The starting design is an 86-residue helical minibinder modelled against a Cupin 2 conserved barrel domain protein from Dethiosulfovibrio.

Target sequence: MKDLFVDYSGVRPRLDNGDMVQKVLARGGKLMLAETAFPKKGAVLPDHSHDHEQVTYMVKGRLLFSVEGVRREIGPGDSVYIPANAVHGARVLEDGTVAVDAFTPQREDFLE

Starting binder sequence: GLEEKLKELLNKIAKGDEEAFEELFELLEEAFDKAKSDEEKKELFQMFSSLSMDSPFTPKQLKRYAERLQEFQKNYEVVRSYLNAT

Predicted complex (target, then binder):
Amino acid sequence: MKDLFVDYSGVRPRLDNGDMVQKVLARGGKLMLAETAFPKKGAVLPDHSHDHEQVTYMVKGRLLFSVEGVRREIGPGDSVYIPANAVHGARVLEDGTVAVDAFTPQREDFLE
Amino acid sequence: GLEEKLKELLNKIAKGDEEAFEELFELLEEAFDKAKSDEEKKELFQMFSSLSMDSPFTPKQLKRYAERLQEFQKNYEVVRSYLNAT
């Protein structure tokens, strides 16, 4: 466990595909924090699932968020719990939307 | 047109129609094969990914739809970066 404190200015994106810029922030074996920025309204996060439990916190902008078919618009300060293996996805409703996700256990697939 | 056909197929899938499920992804594959650019392919994929957001699918149907999208992404590099992104 070498990086207890993460200096945001030094974090490189793990993913940058034009619709999403994702950065892995603080993490350990049982926890990971990741930030995803969405530059453009209209982008879709495809429905998917994973074994990890997830909590999403909205930093700015707006998402139409779906968990197991329950759909809600979420904006700054809102949060969402995604149970293990729950199908979830989202549509970006505002340019410059930013969300932070916490996962337990950490997403090993984000480290490859 | 295509949008009306997709709505029809989504309703059938919501009712458990396995052939409609396969037909939907056959349409995606055909459209992908005809697309003239990577940007058009990304737009098609985004449109198909959005279909479940407005659908009356049960959680089990949503899971199956998500699994099929993930399988599609594994086979088409241009959209692979969306795979399990969150």

Structures and binding outcomes here are all predictions, with no measured affinities behind them.

Binder helix 3 lies across the target's strands: F45, Q46 and S49 meet target V44 and P46, M53 rests on target L64, S66, A90 and R91, and D54 forms a salt bridge with R91. Helix 4 runs along target loops, with L62 against E68 and V87, and A66 against D47. Helix 5 brings S81 and Y82 to the target loop around N17, and the backbone of the terminal T86 hydrogen-bonds to target H48, H50, H88 and R107.

## Candidate 1: D54G

D54G leaves predicted binding unchanged. Glycine gives up the helix 3 salt bridge to target R91 and only grazes target R71, while the backbone of binder S50 picks up a hydrogen bond to R91. The charge pair appears dispensable, and the starting design remains the running best.

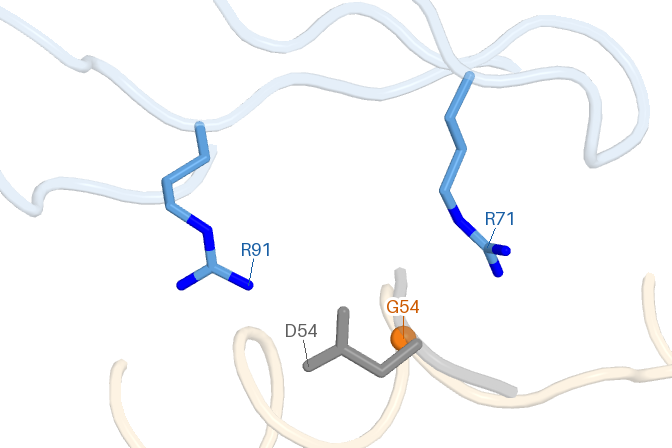
D54G beside target R71 and R91, with the old side chain gray, the new one orange and target residues blue. Each close-up shows one of several predicted models, with close polar atoms joined by dashes; the text counts only contacts that most of the models share.

## Candidate 2: S81N

With S81N, predicted affinity holds level. This helix 5 position trades its hydrogen bond and packing with target N17 for packing on target L15, apparently an even exchange. The mutation is not kept.

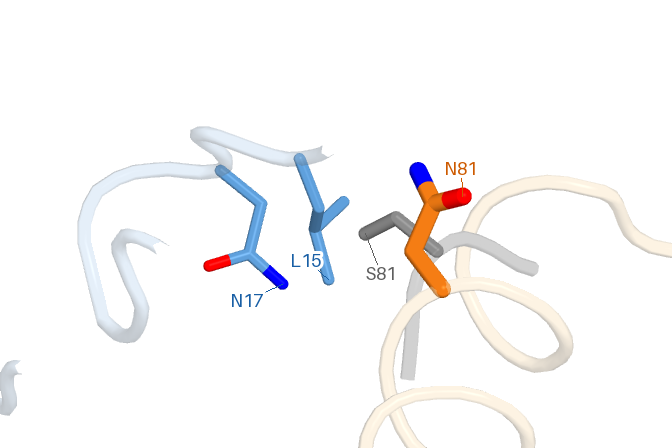
S81N with target L15 and N17.

## Candidate 3: K42Y and M53F

Together, K42Y and M53F improve predicted binding. In helix 3, a lysine that only brushes target N17 becomes a tyrosine hydrogen-bonded to target D19. F53 retains the methionine's contacts and extends its packing to target V44 and R71. A broad ring plausibly suits this patch of nonpolar groups and arginine stems, although the two contributions cannot be separated. Both mutations enter the running best.

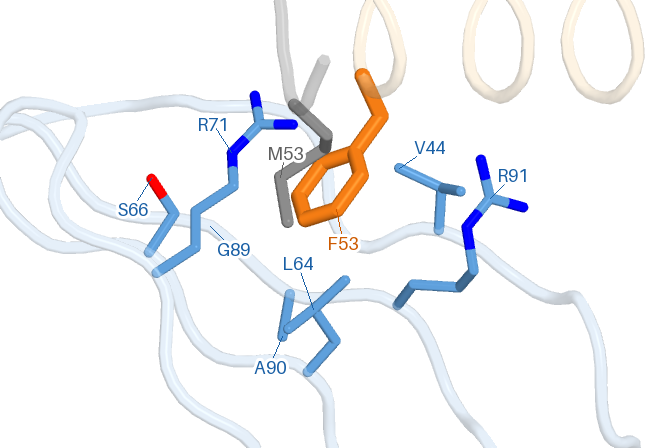
M53F among target V44, L64, S66, R71, G89, A90 and R91.

## Candidate 4: F53M and L69F

The predicted effect of F53M with L69F is strongly negative. Restoring methionine loses packing on target V44, L64 and R71, and binder S50 lets go of target R91. In helix 4, F69 meets target P46 just as leucine does. The thinner packing at 53 is a likely cause, but the added bulk at 69 may contribute. Neither is kept.

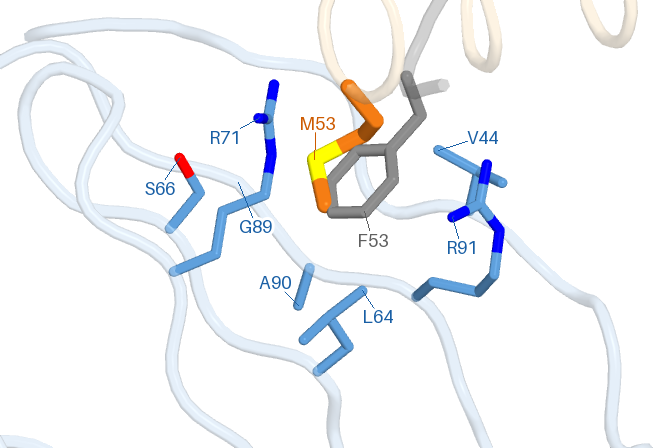
F53M among target V44, L64, S66, R71, G89, A90 and R91.

## Candidate 5: S49Y and T86N

Combining S49Y and T86N sharply reduces predicted binding. In the running best, binder S49 sits against target V44, and T86 rests on target L45 with its backbone bonded to nearby histidines. The candidate has no reliable docked structure, so crowding by the tyrosine is only a guess. The pair is dropped.

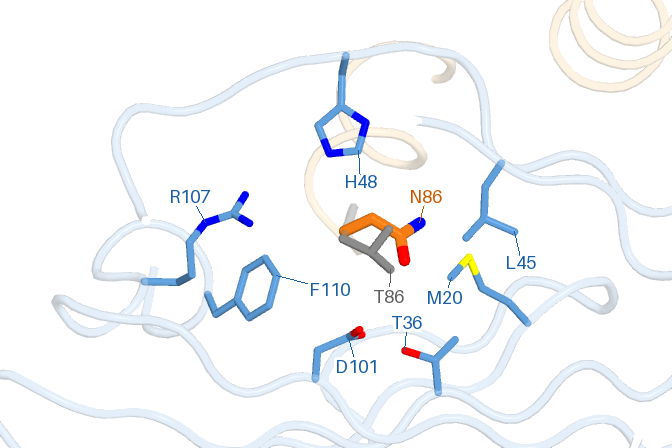
T86N with target M20, T36, L45, H48, D101, R107 and F110.

## Candidate 6: L62M

L62M underperforms the running best in silico. The helix 4 leucine packs against target D47, E68 and V87, whereas methionine makes only glancing contact with D47, S66, R71 and V87. The flexible chain seems not to settle in this setting, and leucine stays.

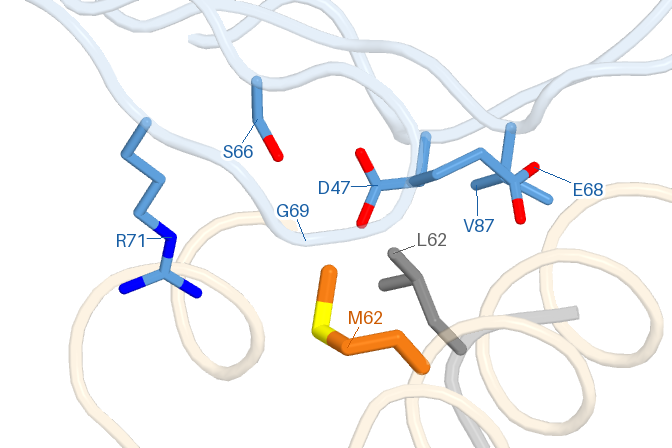
L62M near target D47, S66, E68, G69, R71 and V87.

## Candidate 7: F45K and S49N

Predicted affinity decreases steeply with F45K and S49N. Binder F45 covers target P46, but lysine leaves it and scarcely reaches target D19. N49 touches both V44 and P46 on the target. Losing a nonpolar ring against proline is a plausible cost, though the asparagine cannot be cleared. Both are discarded.

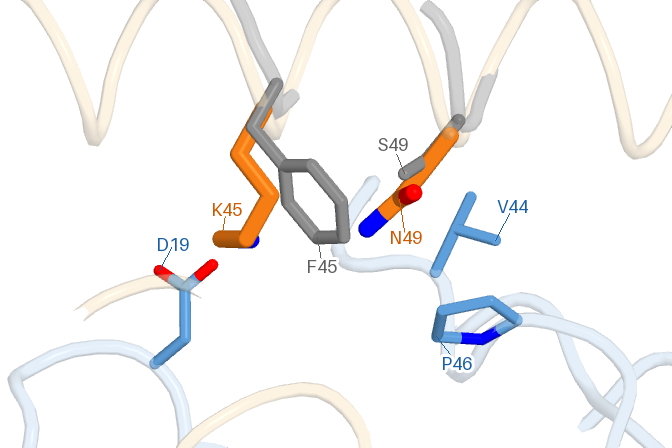
S49N and F45K with target D19, V44 and P46.

## Candidate 8: P59V and L62M

Pairing P59V with L62M has a positive predicted effect. Proline hardly reaches target E68, while valine packs against it. M62 now lies on target G69 and V87, giving up leucine's D47 and E68 contacts, and binder K63 gains a salt bridge to E68. Since L62M alone is unfavorable, valine probably supplies or enables the gain, perhaps by reseating the start of helix 4. Both are carried forward.

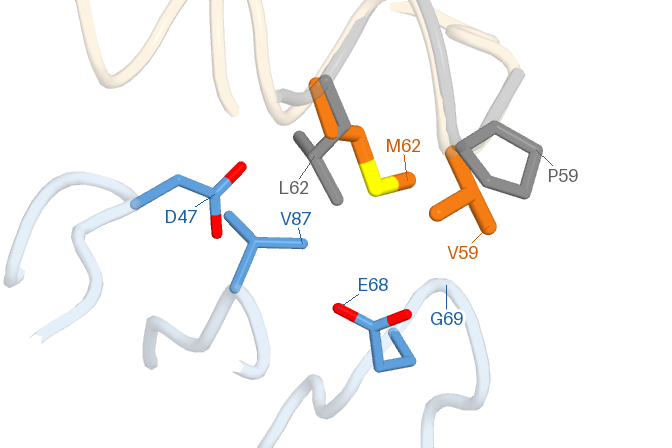
L62M and P59V with target D47, E68, G69 and V87.

## Candidate 9: Q46Y and A66R

Q46Y plus A66R greatly reduces predicted binding, and no dependable pose emerges. In the running best, binder Q46 hydrogen-bonds to target D19 and A66 sits against target D47. Arginine could in principle pair with that aspartate, but either larger side chain may lack room. Neither is adopted.

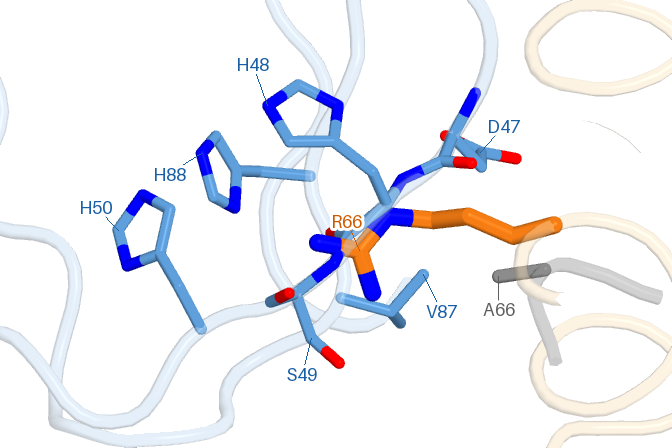
A66R laid onto the earlier design's pose, with target D47, H48, S49, H50, V87 and H88.

## Candidate 10: D54H and A66T

A candidate carrying D54H and A66T underperforms badly in silico, with its placement uncertain. Histidine replaces the acidic partner of target R91, and threonine puts a branched side chain where alanine meets target D47. Because D54G is tolerated, suspicion falls on crowding at 66, though histidine may bring its own penalty. The running best stands.

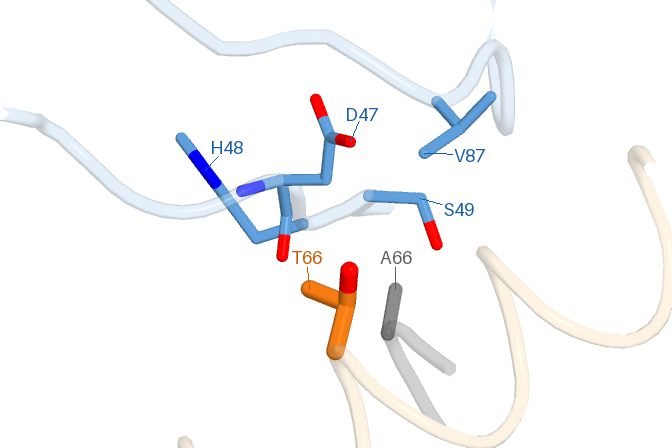
A66T laid onto the earlier design's pose, with target D47, H48, S49 and V87.

## Candidate 11: K63R

K63R makes no appreciable difference to predicted binding. Arginine reproduces lysine's salt bridge to target E68 and its packing on target V87, suggesting that either long, positive side chain serves. Lysine is retained.

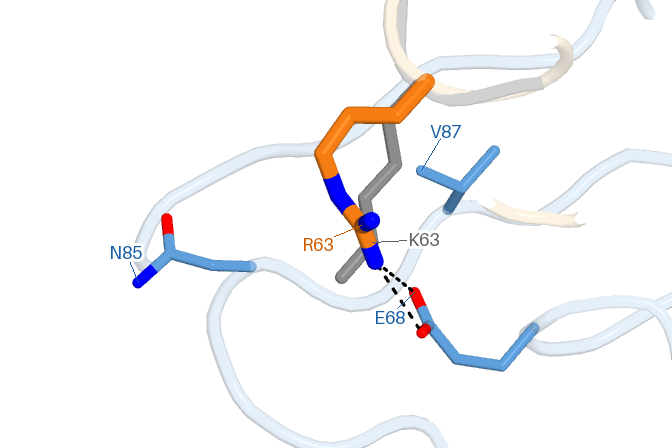
K63R with target E68, N85 and V87.

## Candidate 12: S49L

The predicted effect of S49L is neutral. Leucine keeps serine's contact with target V44 and adds target P46, but binder F45 loses its packing on that proline. One contact may simply replace another, and serine stays.

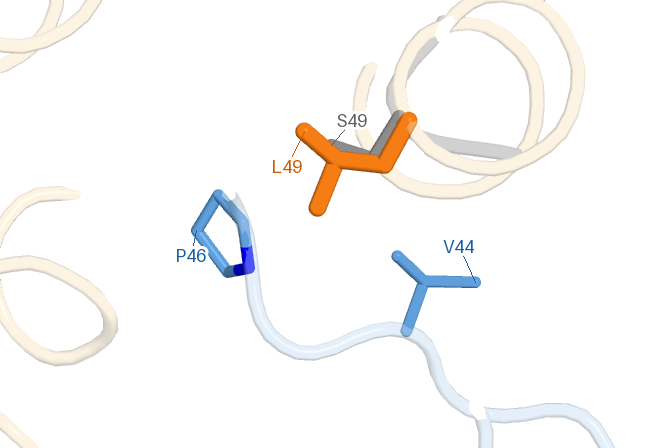
S49L against target V44 and P46.

## Candidate 13: T86N

On its own, T86N leaves predicted affinity about the same. The terminal asparagine still rests on target L45 and forms side-chain hydrogen bonds to target H88 and the P46 backbone, while several of threonine's backbone bonds disappear. This tolerance points to S49Y as the likelier problem in candidate 5, albeit on a different background. T86 is retained.

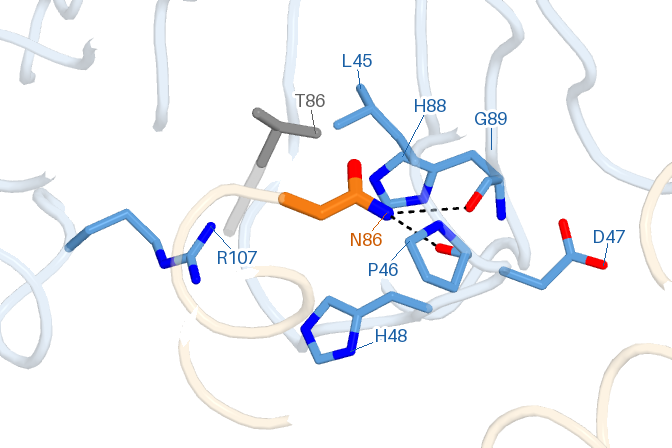
T86N with target L45, P46, D47, H48, H88, G89 and R107.

## Candidate 14: Y82W

Y82W performs on a par with the running best in silico. Tryptophan keeps the helix 5 packing on target N17, D19 and M20 and reaches L45 and P46, but loses tyrosine's hydrogen bond to D19. Wider coverage may offset the lost polar contact. The mutation is not taken up.

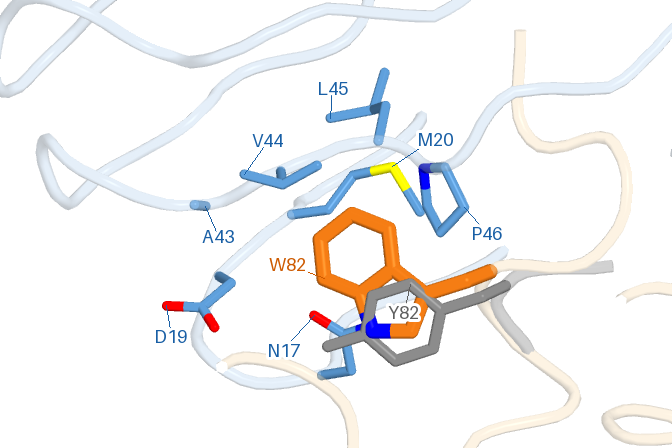
Y82W with target N17, D19, M20, A43, V44, L45 and P46.

## Candidate 15: F53L and K63P

Predicted binding is reduced by F53L with K63P. Leucine keeps target L64, A90 and R91 but loses the ring's packing on V44, S66 and R71. Proline abandons target E68 and V87 and may distort helix 4. The binder shifts on the target, and either mutation could be responsible. Both are set aside.

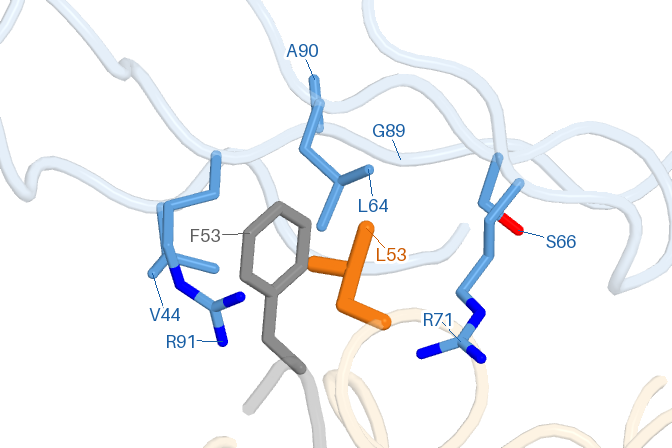
F53L with the old binder laid onto the new pose, among target V44, L64, S66, R71, G89, A90 and R91.

## Candidate 16: Y42R

Predicted affinity increases with Y42R. Arginine gives up tyrosine's hydrogen bond to target D19 and only skims target N17, so its own contacts do not explain the gain. Elsewhere, binder Q46 switches from D19 to the target V44 backbone, and binder Y82 and L83 close on target P46, which suggests an indirect effect. R42 joins the running best.

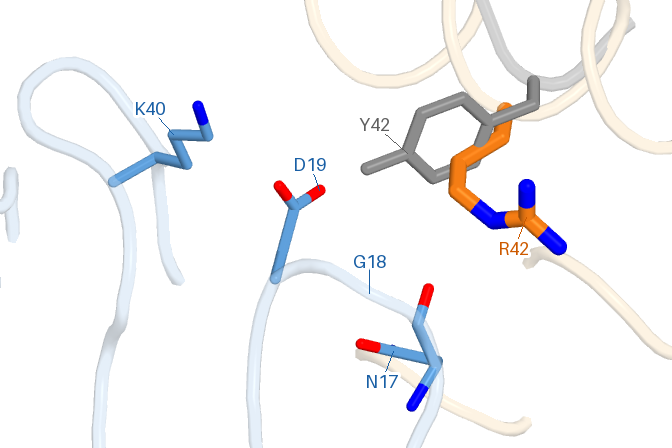
Y42R near target N17, G18, D19 and K40.

## Candidate 17: M62L and Y65F

M62L with Y65F has a negative predicted effect. Leucine holds target V87 but swaps G69 for D47, while helix 4 position 65 only grazes D47 with or without its hydroxyl. Binder S50 loses a hydrogen bond to target R91, and binder L83 leaves target P46. Methionine may fit better once V59 is present, but Y65F is not isolated. Neither is kept.

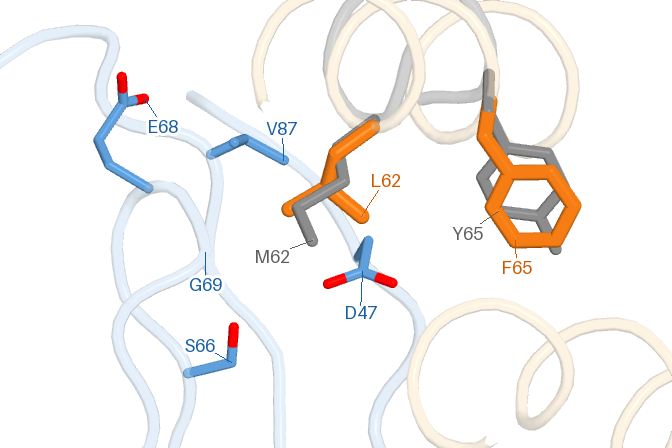
M62L and Y65F with target D47, S66, E68, G69 and V87.

## What the predictions favor

The best design overall is candidate 16, which carries K42R, M53F, P59V and L62M. It has a confidently modelled interface and far outperforms the starting design in silico.

Final binder sequence: GLEEKLKELLNKIAKGDEEAFEELFELLEEAFDKAKSDEEKRELFQMFSSLSFDSPFTVKQMKRYAERLQEFQKNYEVVRSYLNAT

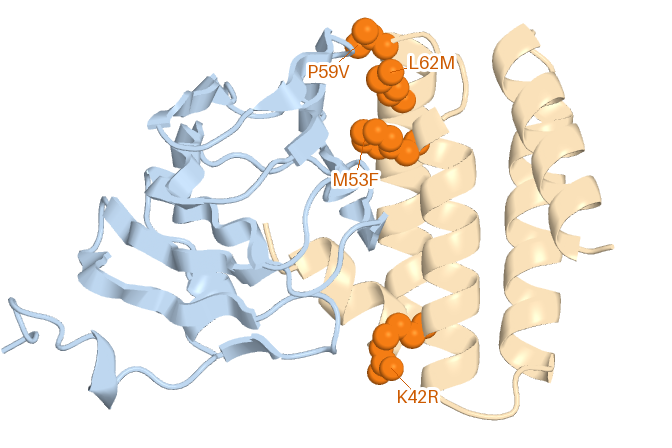
The final complex, with the target pale blue, the binder pale orange and side chains that differ from the start as orange spheres.

On helix 3, the predictions favor phenylalanine at 53, spread over target V44, L64, S66, R71, A90 and R91, and a nonpolar ring at 45 against target P46, though both preferences rest on paired mutations. Arginine is preferred to tyrosine at 42 despite little direct contact. On helix 4, they favor V59 together with M62 along target E68, G69 and V87, lysine or arginine at 63 facing E68, and a small alanine at 66 against target D47. On helix 5, either tyrosine or tryptophan at 82 covers target N17, D19 and M20.

Binder positions 54, 81 and 86 each tolerate a substitution, as does 49 with leucine, and trading hydrogen bonds there brings no predicted gain. The clearest thing to avoid is L62M with proline still at 59. Tyrosine at 46 or 49, lysine at 45, methionine or leucine at 53, proline at 63 and larger residues at 66 also warrant caution, since each appears in a pair that reduces predicted binding.